# Substitutions in a nanobody designed against ribonuclease VapC

An arginine on a loop of the target, ribonuclease VapC from Hyphomicrobiales, offered a binder two things at once: a positive charge and a flat guanidinium group to lie against. Nearby, helices presented a largely hydrophobic surface. All structures and binding effects described here were predicted by computation, and none was measured.

Target sequence: MAYLLDVSVVIALIDRTHIGHDAANLWFADARPRGWATCPIVENGVVRIMSQSSYPNAQASPAVVAAALQQLCRLPAHEFWPDGLSLTSSTLFDLQALSSAHHVTDMYLLGLAAAHDGKLATFDRRLRTEAVQNGPQHIEIIA

Starting nanobody: QVQLQESGGGLVQPGGSLRLSCAASGTIFSSNDVGWYRQAPGKERELVASINIYDITLYAESVEGRFTISRDNVKNTLYLQMNSLKPEDTAMYYCRDFDTDSWGQGTQVTVSS

Structure prediction before any mutation:
Amino acid sequence: MAYLLDVSVVIALIDRTHIGHDAANLWFADARPRGWATCPIVENGVVRIMSQSSYPNAQASPAVVAAALQQLCRLPAHEFWPDGLSLTSSTLFDLQALSSAHHVTDMYLLGLAAAHDGKLATFDRRLRTEAVQNGPQHIEIIA
Amino acid sequence: QVQLQESGGGLVQPGGSLRLSCAASGTIFSSNDVGWYRQAPGKERELVASINIYDITLYAESVEGRFTISRDNVKNTLYLQMNSLKPEDTAMYYCRDFDTDSWGQGTQVTVSS
Repeated sequence: MAYLLDVSVVIALIDRTHIGHDAANLWFADARPRGWATCPIVENGVVRIMSQSSYPNAQASPAVVAAALQQLCRLPAHEFWPDGLSLTSSTLFDLQALSSAHHVTDMYLLGLAAAHDGKLATFDRRLRTEAVQNGPQHIEIIA
Repeated sequence: QVQLQESGGGLVQPGGSLRLSCAASGTIFSSNDVGWYRQAPGKERELVASINIYDITLYAESVEGRFTISRDNVKNTLYLQMNSLKPEDTAMYYCRDFDTDSWGQGTQVTVSS
């Protein structure tokens, strides 16, 4: 059973100055041997967010962030998962249960993890799971 | 007790190069996240480059492509290779071990004609 890492978890692993770094690093050391994944949404999100001038921690250029992400993805047991689900045609999603625009990406990532019989690893204790079939069984909260 | 000692600073012309070193005792750099900070007069201390236990490196945008962080695990020493130096790089440079929250005393780099 593998873990899809959300954007904030990947950022925390890359950026030593991120407040979540110690928690992510401790969790990742234990979880990584079971298998871990990134997907296009997560990879694009990491590079875009860390390279914004408003990013409050170790901000870096897109090229530097992409190189750091590449180094991380060379660690053992990594898989790349394509965005192979359709939000509008997959039976994993209950679109009527979406309550907020800003939760759409998190719901999609949870669905992608469920489709791979894995878990979405996140810091977000408030992540809504209702829109994904068996959603609570596919979430891993990093404390 | 942890001791970090920087060396290699000095006066250099624009376009020149320097290599900073940080020798450590009381800690093992290969097991820790480590990095270089700098502080110019009147400015806040800023992270210049870091390397973590997975050898993942990050660089501030201002030094990208010009500076390279590395370490020698046999000598327990952290390095910063600084190329194409600019007057804006003038600062006191500090070595940091993040896991022990330890700092060196600093080494001055001055870039001027």

Numbering runs sequentially along each chain rather than by an antibody scheme.

In the starting model, the arginine, target R16, formed salt bridges with binder D33 and D99 and lay against binder F98. From the binder's CDR2, Y54 met target N25, F28 and L75, I56 rested on target A68, Q71 and L72, and L58 touched target I14. Each variant was compared with the incumbent, meaning the best design up to that point.

## D55N/T57V

D55N/T57V, both in CDR2, yielded a binder predicted to grip the target about as firmly as the incumbent, and the pair was not kept. Position 55 only grazed target Q71 as either aspartate or asparagine. Position 57 hydrogen-bonded to Q71 through the backbone, which probably explains why valine could stand in for threonine despite lacking a hydroxyl.

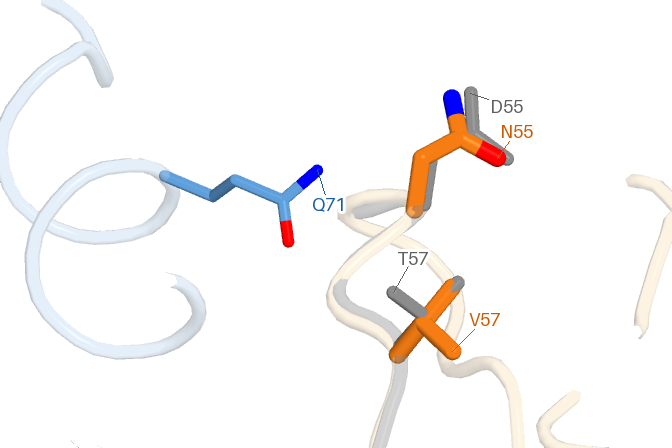
D55N and T57V beside target Q71, with old side chains in gray, new ones in orange and target residues in blue. The close-ups each come from a single predicted structure, whose polar contacts are dashed; the description keeps to bonds found in a majority of the models.

## T57E/D99Y

For T57E/D99Y, in CDR2 and CDR3, the computed effect on binding was unfavorable. Binder E57 retained the backbone hydrogen bond to target Q71, but Y99 merely brushed target R16, where D99 had made a salt bridge. Either the lost ion pair or the new charge at 57 could have been responsible. The starting design remained the incumbent.

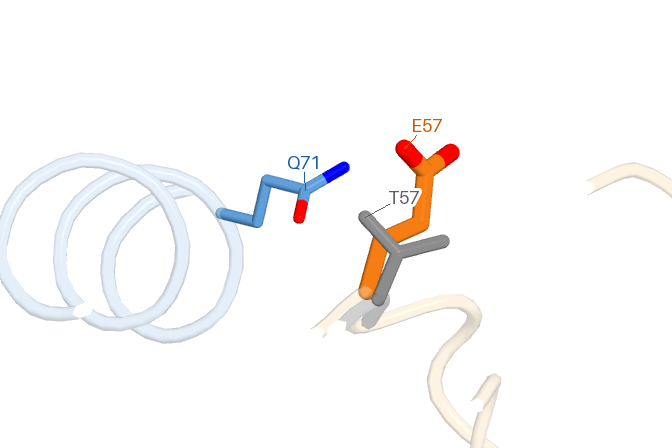
T57E beside target Q71.

## Y59H

Next came Y59H in CDR2, and the predicted call was greatly reduced binding. The tyrosine had only skimmed target A60 and V64, yet the histidine variant could not be placed reliably on the target. Such light contacts do not explain the loss, though the tyrosine may have supported the binder's own structure.

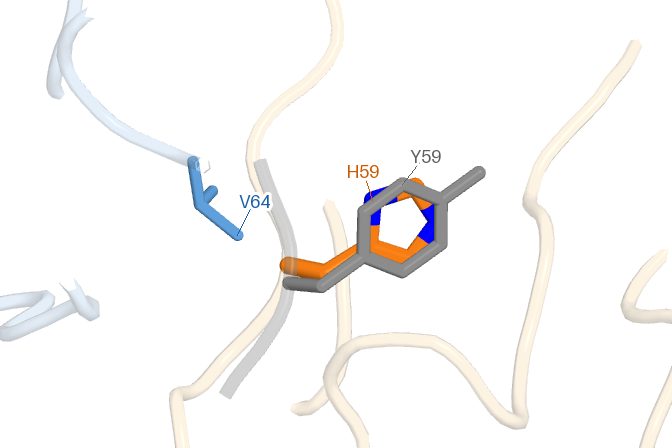
Y59H near target V64.

## D55E/L58F

With D55E/L58F in CDR2, the binder was expected to hold the target far more loosely. D55 had been marginal to target Q71, while L58 had sat against target I14. The variant found no dependable binding position. A rigid phenyl ring may have fitted poorly in leucine's place, although the two substitutions were not tested separately.

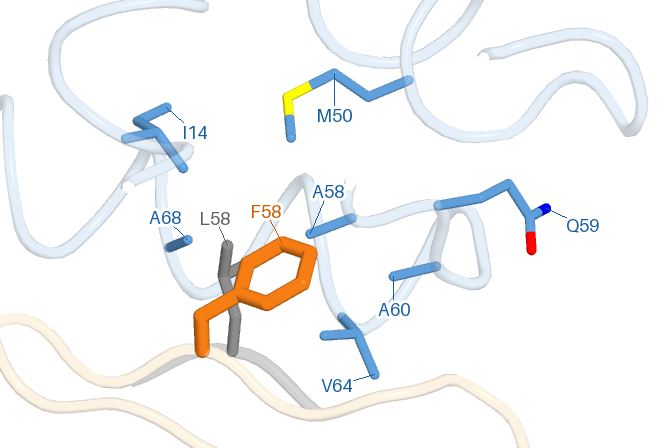
L58F among target I14, M50, V64 and A68.

## I56Y

I56Y in CDR2 gave a binder with a much weaker modelled grip than the incumbent's. Isoleucine had nestled against A68, Q71 and L72 on a target helix, whereas tyrosine produced no convincing complex. That surface plausibly had room for a compact aliphatic group but not for a long aromatic one.

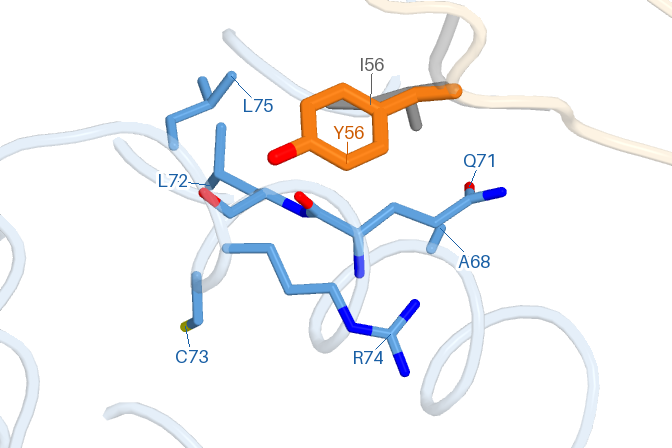
I56Y overlaid on the earlier design's pose, near target A68, Q71, L72 and L75.

## L58M/F98V

The prediction for L58M/F98V, in CDR2 and CDR3, was strongly unfavorable. Binder L58 had contacted target I14 and F98 had covered target R16, but the variant's placement was too uncertain to assign contacts. Methionine added flexibility and valine removed an aromatic face, and either could have mattered.

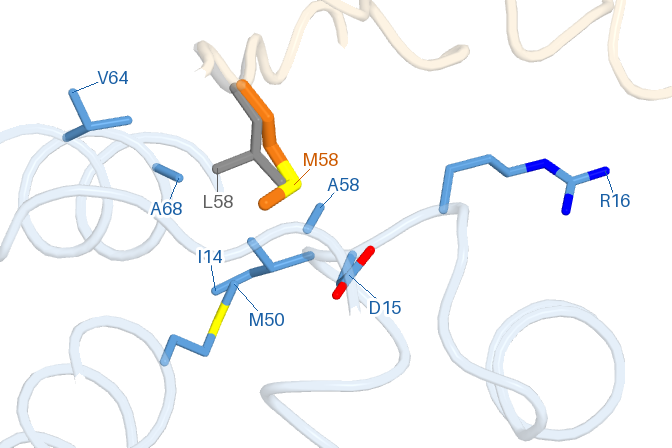
L58M overlaid on the earlier design's pose, near target I14, D15, M50 and A68.

## F98A

For F98A alone, the computed call was a large reduction in binding. Alanine left only a methyl group where the CDR3 ring had met target R16, and no trustworthy arrangement emerged. This suggested that the arginine needed a broad surface to lean on as well as acidic partners.

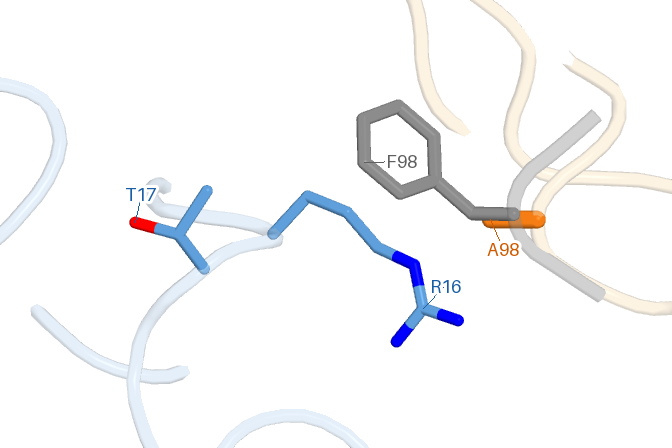
F98A beside target R16 and T17.

## F98R

Carrying F98R, the binder was predicted to bind far more loosely. The ring that had lain on target R16 was gone, and the complex was poorly defined. Arginine preserved bulk, but it would have set one positive charge beside another, so size alone was apparently not enough.

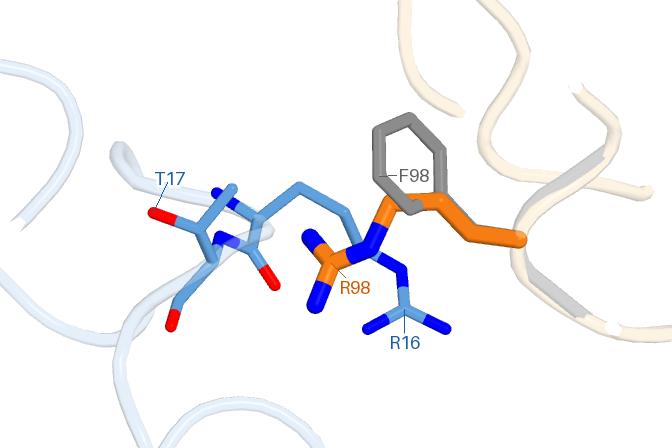
F98R overlaid on the earlier design's pose, beside target R16 and T17.

## D33Q

D33Q in CDR1 yielded a binder expected to grip far less firmly than the incumbent, which was still the starting design. The aspartate had pressed against target R16, paired with its charge and hydrogen-bonded to target H21. With glutamine, no clear binding mode remained. Glutamine can form hydrogen bonds, so the missing charge or the extra length was the likely cause.

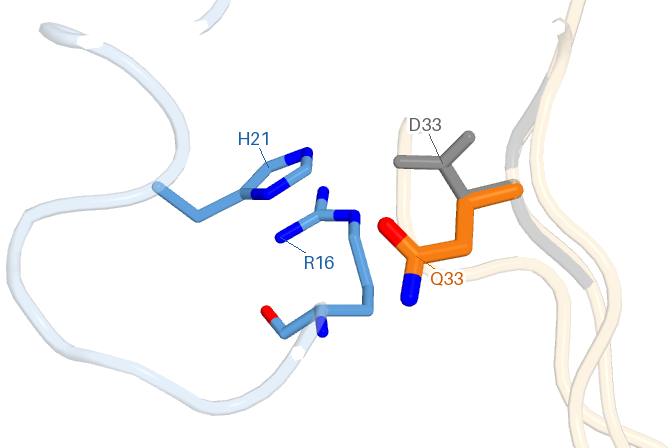
D33Q overlaid on the earlier design's pose, with target R16 and H21.

## F98W

The modelled effect of F98W was favorable, and this variant became the incumbent. Tryptophan lay against target R16 as phenylalanine had. Elsewhere, binder L58 gained contact with target M50, while binder D99 lost its salt bridge to R16. The larger, electron-rich indole probably made a better cation–π partner for the arginine, a reading consistent with the results for alanine and arginine at this position.

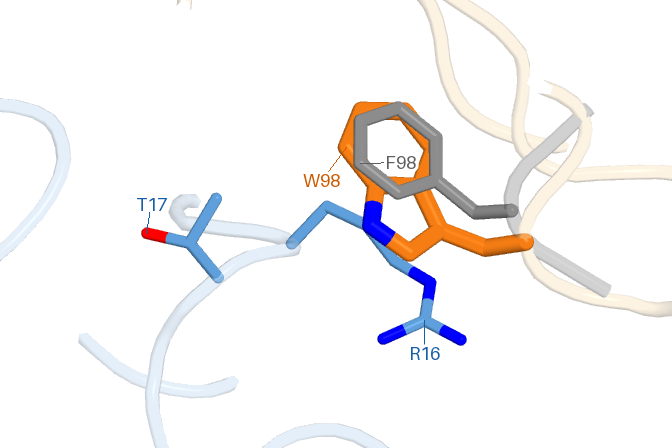
F98W beside target R16 and T17.

## Y54R/W98L

Next came Y54R/W98L, in CDR2 and CDR3, with a predicted call of sharply reduced binding. Binder Y54 had rested on target F28 and L75, and W98 on target R16. The variant could not be positioned with any certainty. It brought a charge to a hydrophobic patch and took the ring away from R16, so neither substitution could be blamed alone.

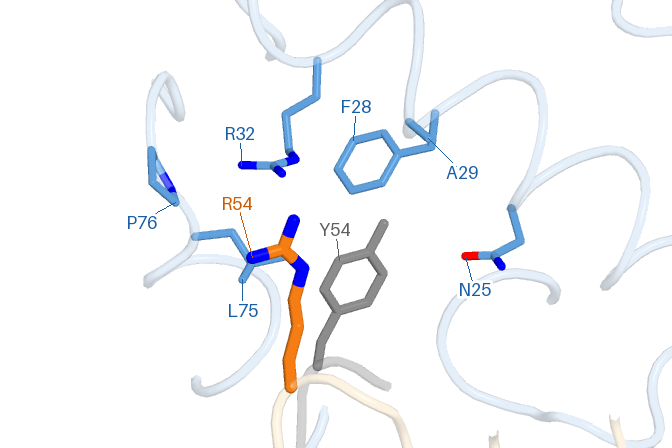
Y54R overlaid on the earlier design's pose, near target N25, F28, R32 and L75.

## S30G/V34L

With S30G/V34L in CDR1, the binder was computed to bind more tightly, and both substitutions joined W98 in the incumbent. Neither position touched the target consistently before or after, so contacts do not account for the gain. Glycine's backbone freedom or leucine's added bulk might have adjusted the loop carrying binder D33.

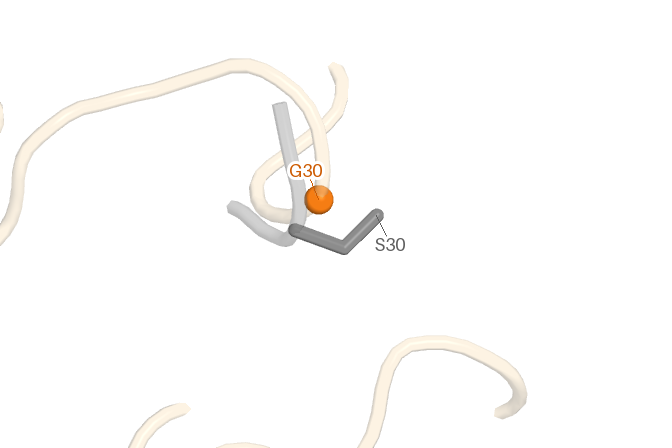
S30G, with no target residue close enough to be drawn.

## W98F

The reversion W98F produced a binder predicted to grip less firmly than the incumbent, so tryptophan stayed. Phenylalanine still lay on target R16, and the salt bridge from binder D99 returned. The larger ring had now been preferred in two backgrounds, which suggested that it was worth more than that ion pair.

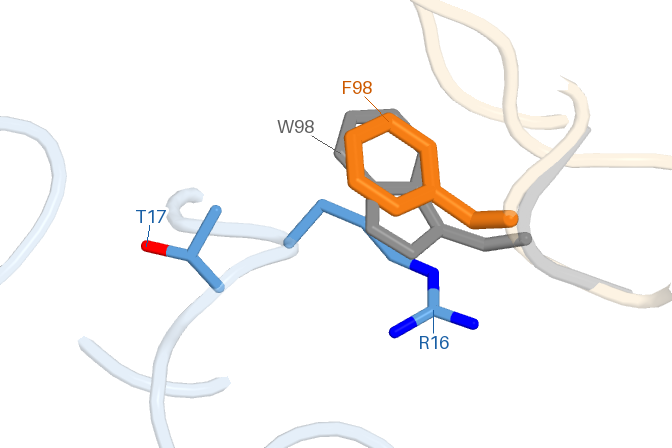
W98F beside target R16 and T17.

## N52T

For N52T in CDR2, the predicted effect was favorable, and the substitution was carried forward. Asparagine had grazed target L13, whereas threonine lightly touched L13, I14 and H21. Binder I56 also gained contact with target I14, although binder D33 now sat near the like charge of target D22. The compact, partly hydrophobic threonine may have let CDR2 settle closer, outweighing any repulsion.

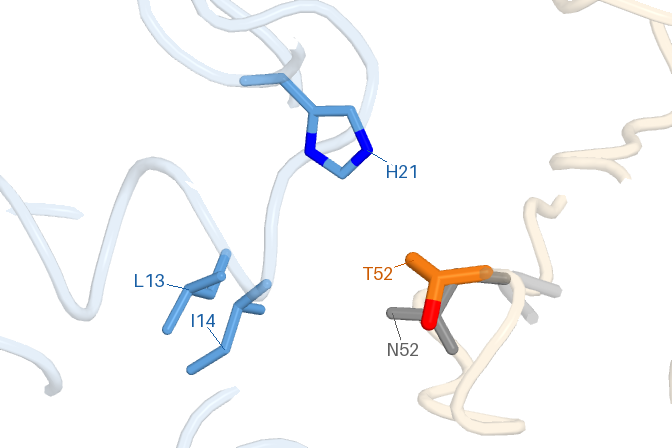
N52T with target L13, I14 and H21.

## I56D/L58I

Bearing I56D/L58I in CDR2, the binder was expected to bind much more loosely, and the pair was dropped. In the incumbent, I56 had fitted against target I14, A68, Q71 and L72, and L58 against target D15, M50 and A68. The variant had no credible placement. Burying a carboxylate among hydrophobic groups was probably costly, though the shifted branching at 58 may also have contributed.

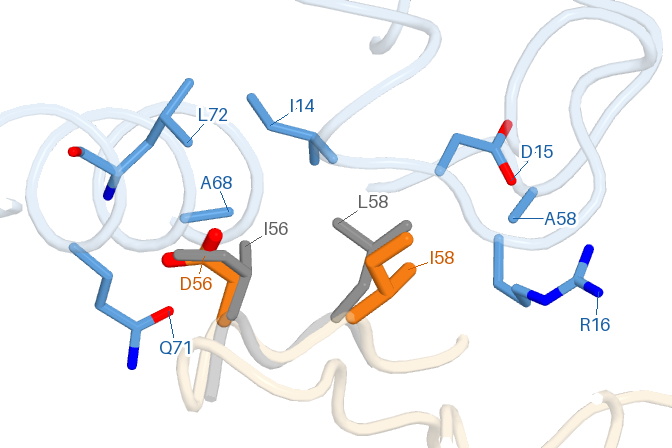
I56D and L58I overlaid on the earlier design's pose, near target I14, D15, A68, Q71 and L72.

## The resulting design and the target's preferences

The best design carried S30G/V34L/N52T/F98W. It was predicted to bind far better than the start, with a confidently modelled interface.

Final sequence: QVQLQESGGGLVQPGGSLRLSCAASGTIFGSNDLGWYRQAPGKERELVASITIYDITLYAESVEGRFTISRDNVKNTLYLQMNSLKPEDTAMYYCRDWDTDSWGQGTQVTVSS

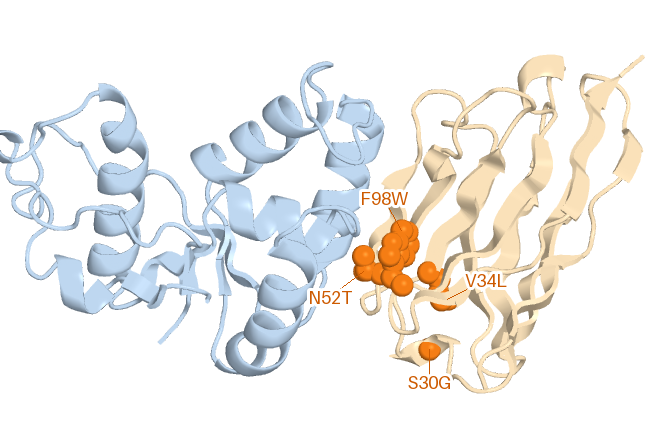
The whole final complex, with the target in pale blue, the binder in pale orange and side chains that differ from the start as orange spheres.

Around target R16, the predictions favored a short acid at binder position 33 and a large aromatic ring at 98, with tryptophan ahead of phenylalanine. The salt bridge from binder D99 appeared expendable when tryptophan was present.

On the target's hydrophobic surface, they favored a compact aliphatic residue at binder position 56, with threonine nearby at 52. Binder Y54 and L58 also covered this surface, but were only replaced alongside other substitutions, so their requirements were less certain. Hydrogen bonds from binder T57 to target Q71 and from framework E64 to target S61 completed the interface. Binder Y59 and the G30/L34 pair were preferred despite little or no direct contact.

The predictions argued against glutamine at binder position 33, small or positive side chains at 98, histidine at 59 and a bulky ring at 56. On the weaker evidence of paired substitutions, they also disfavored charges at 54 and 56.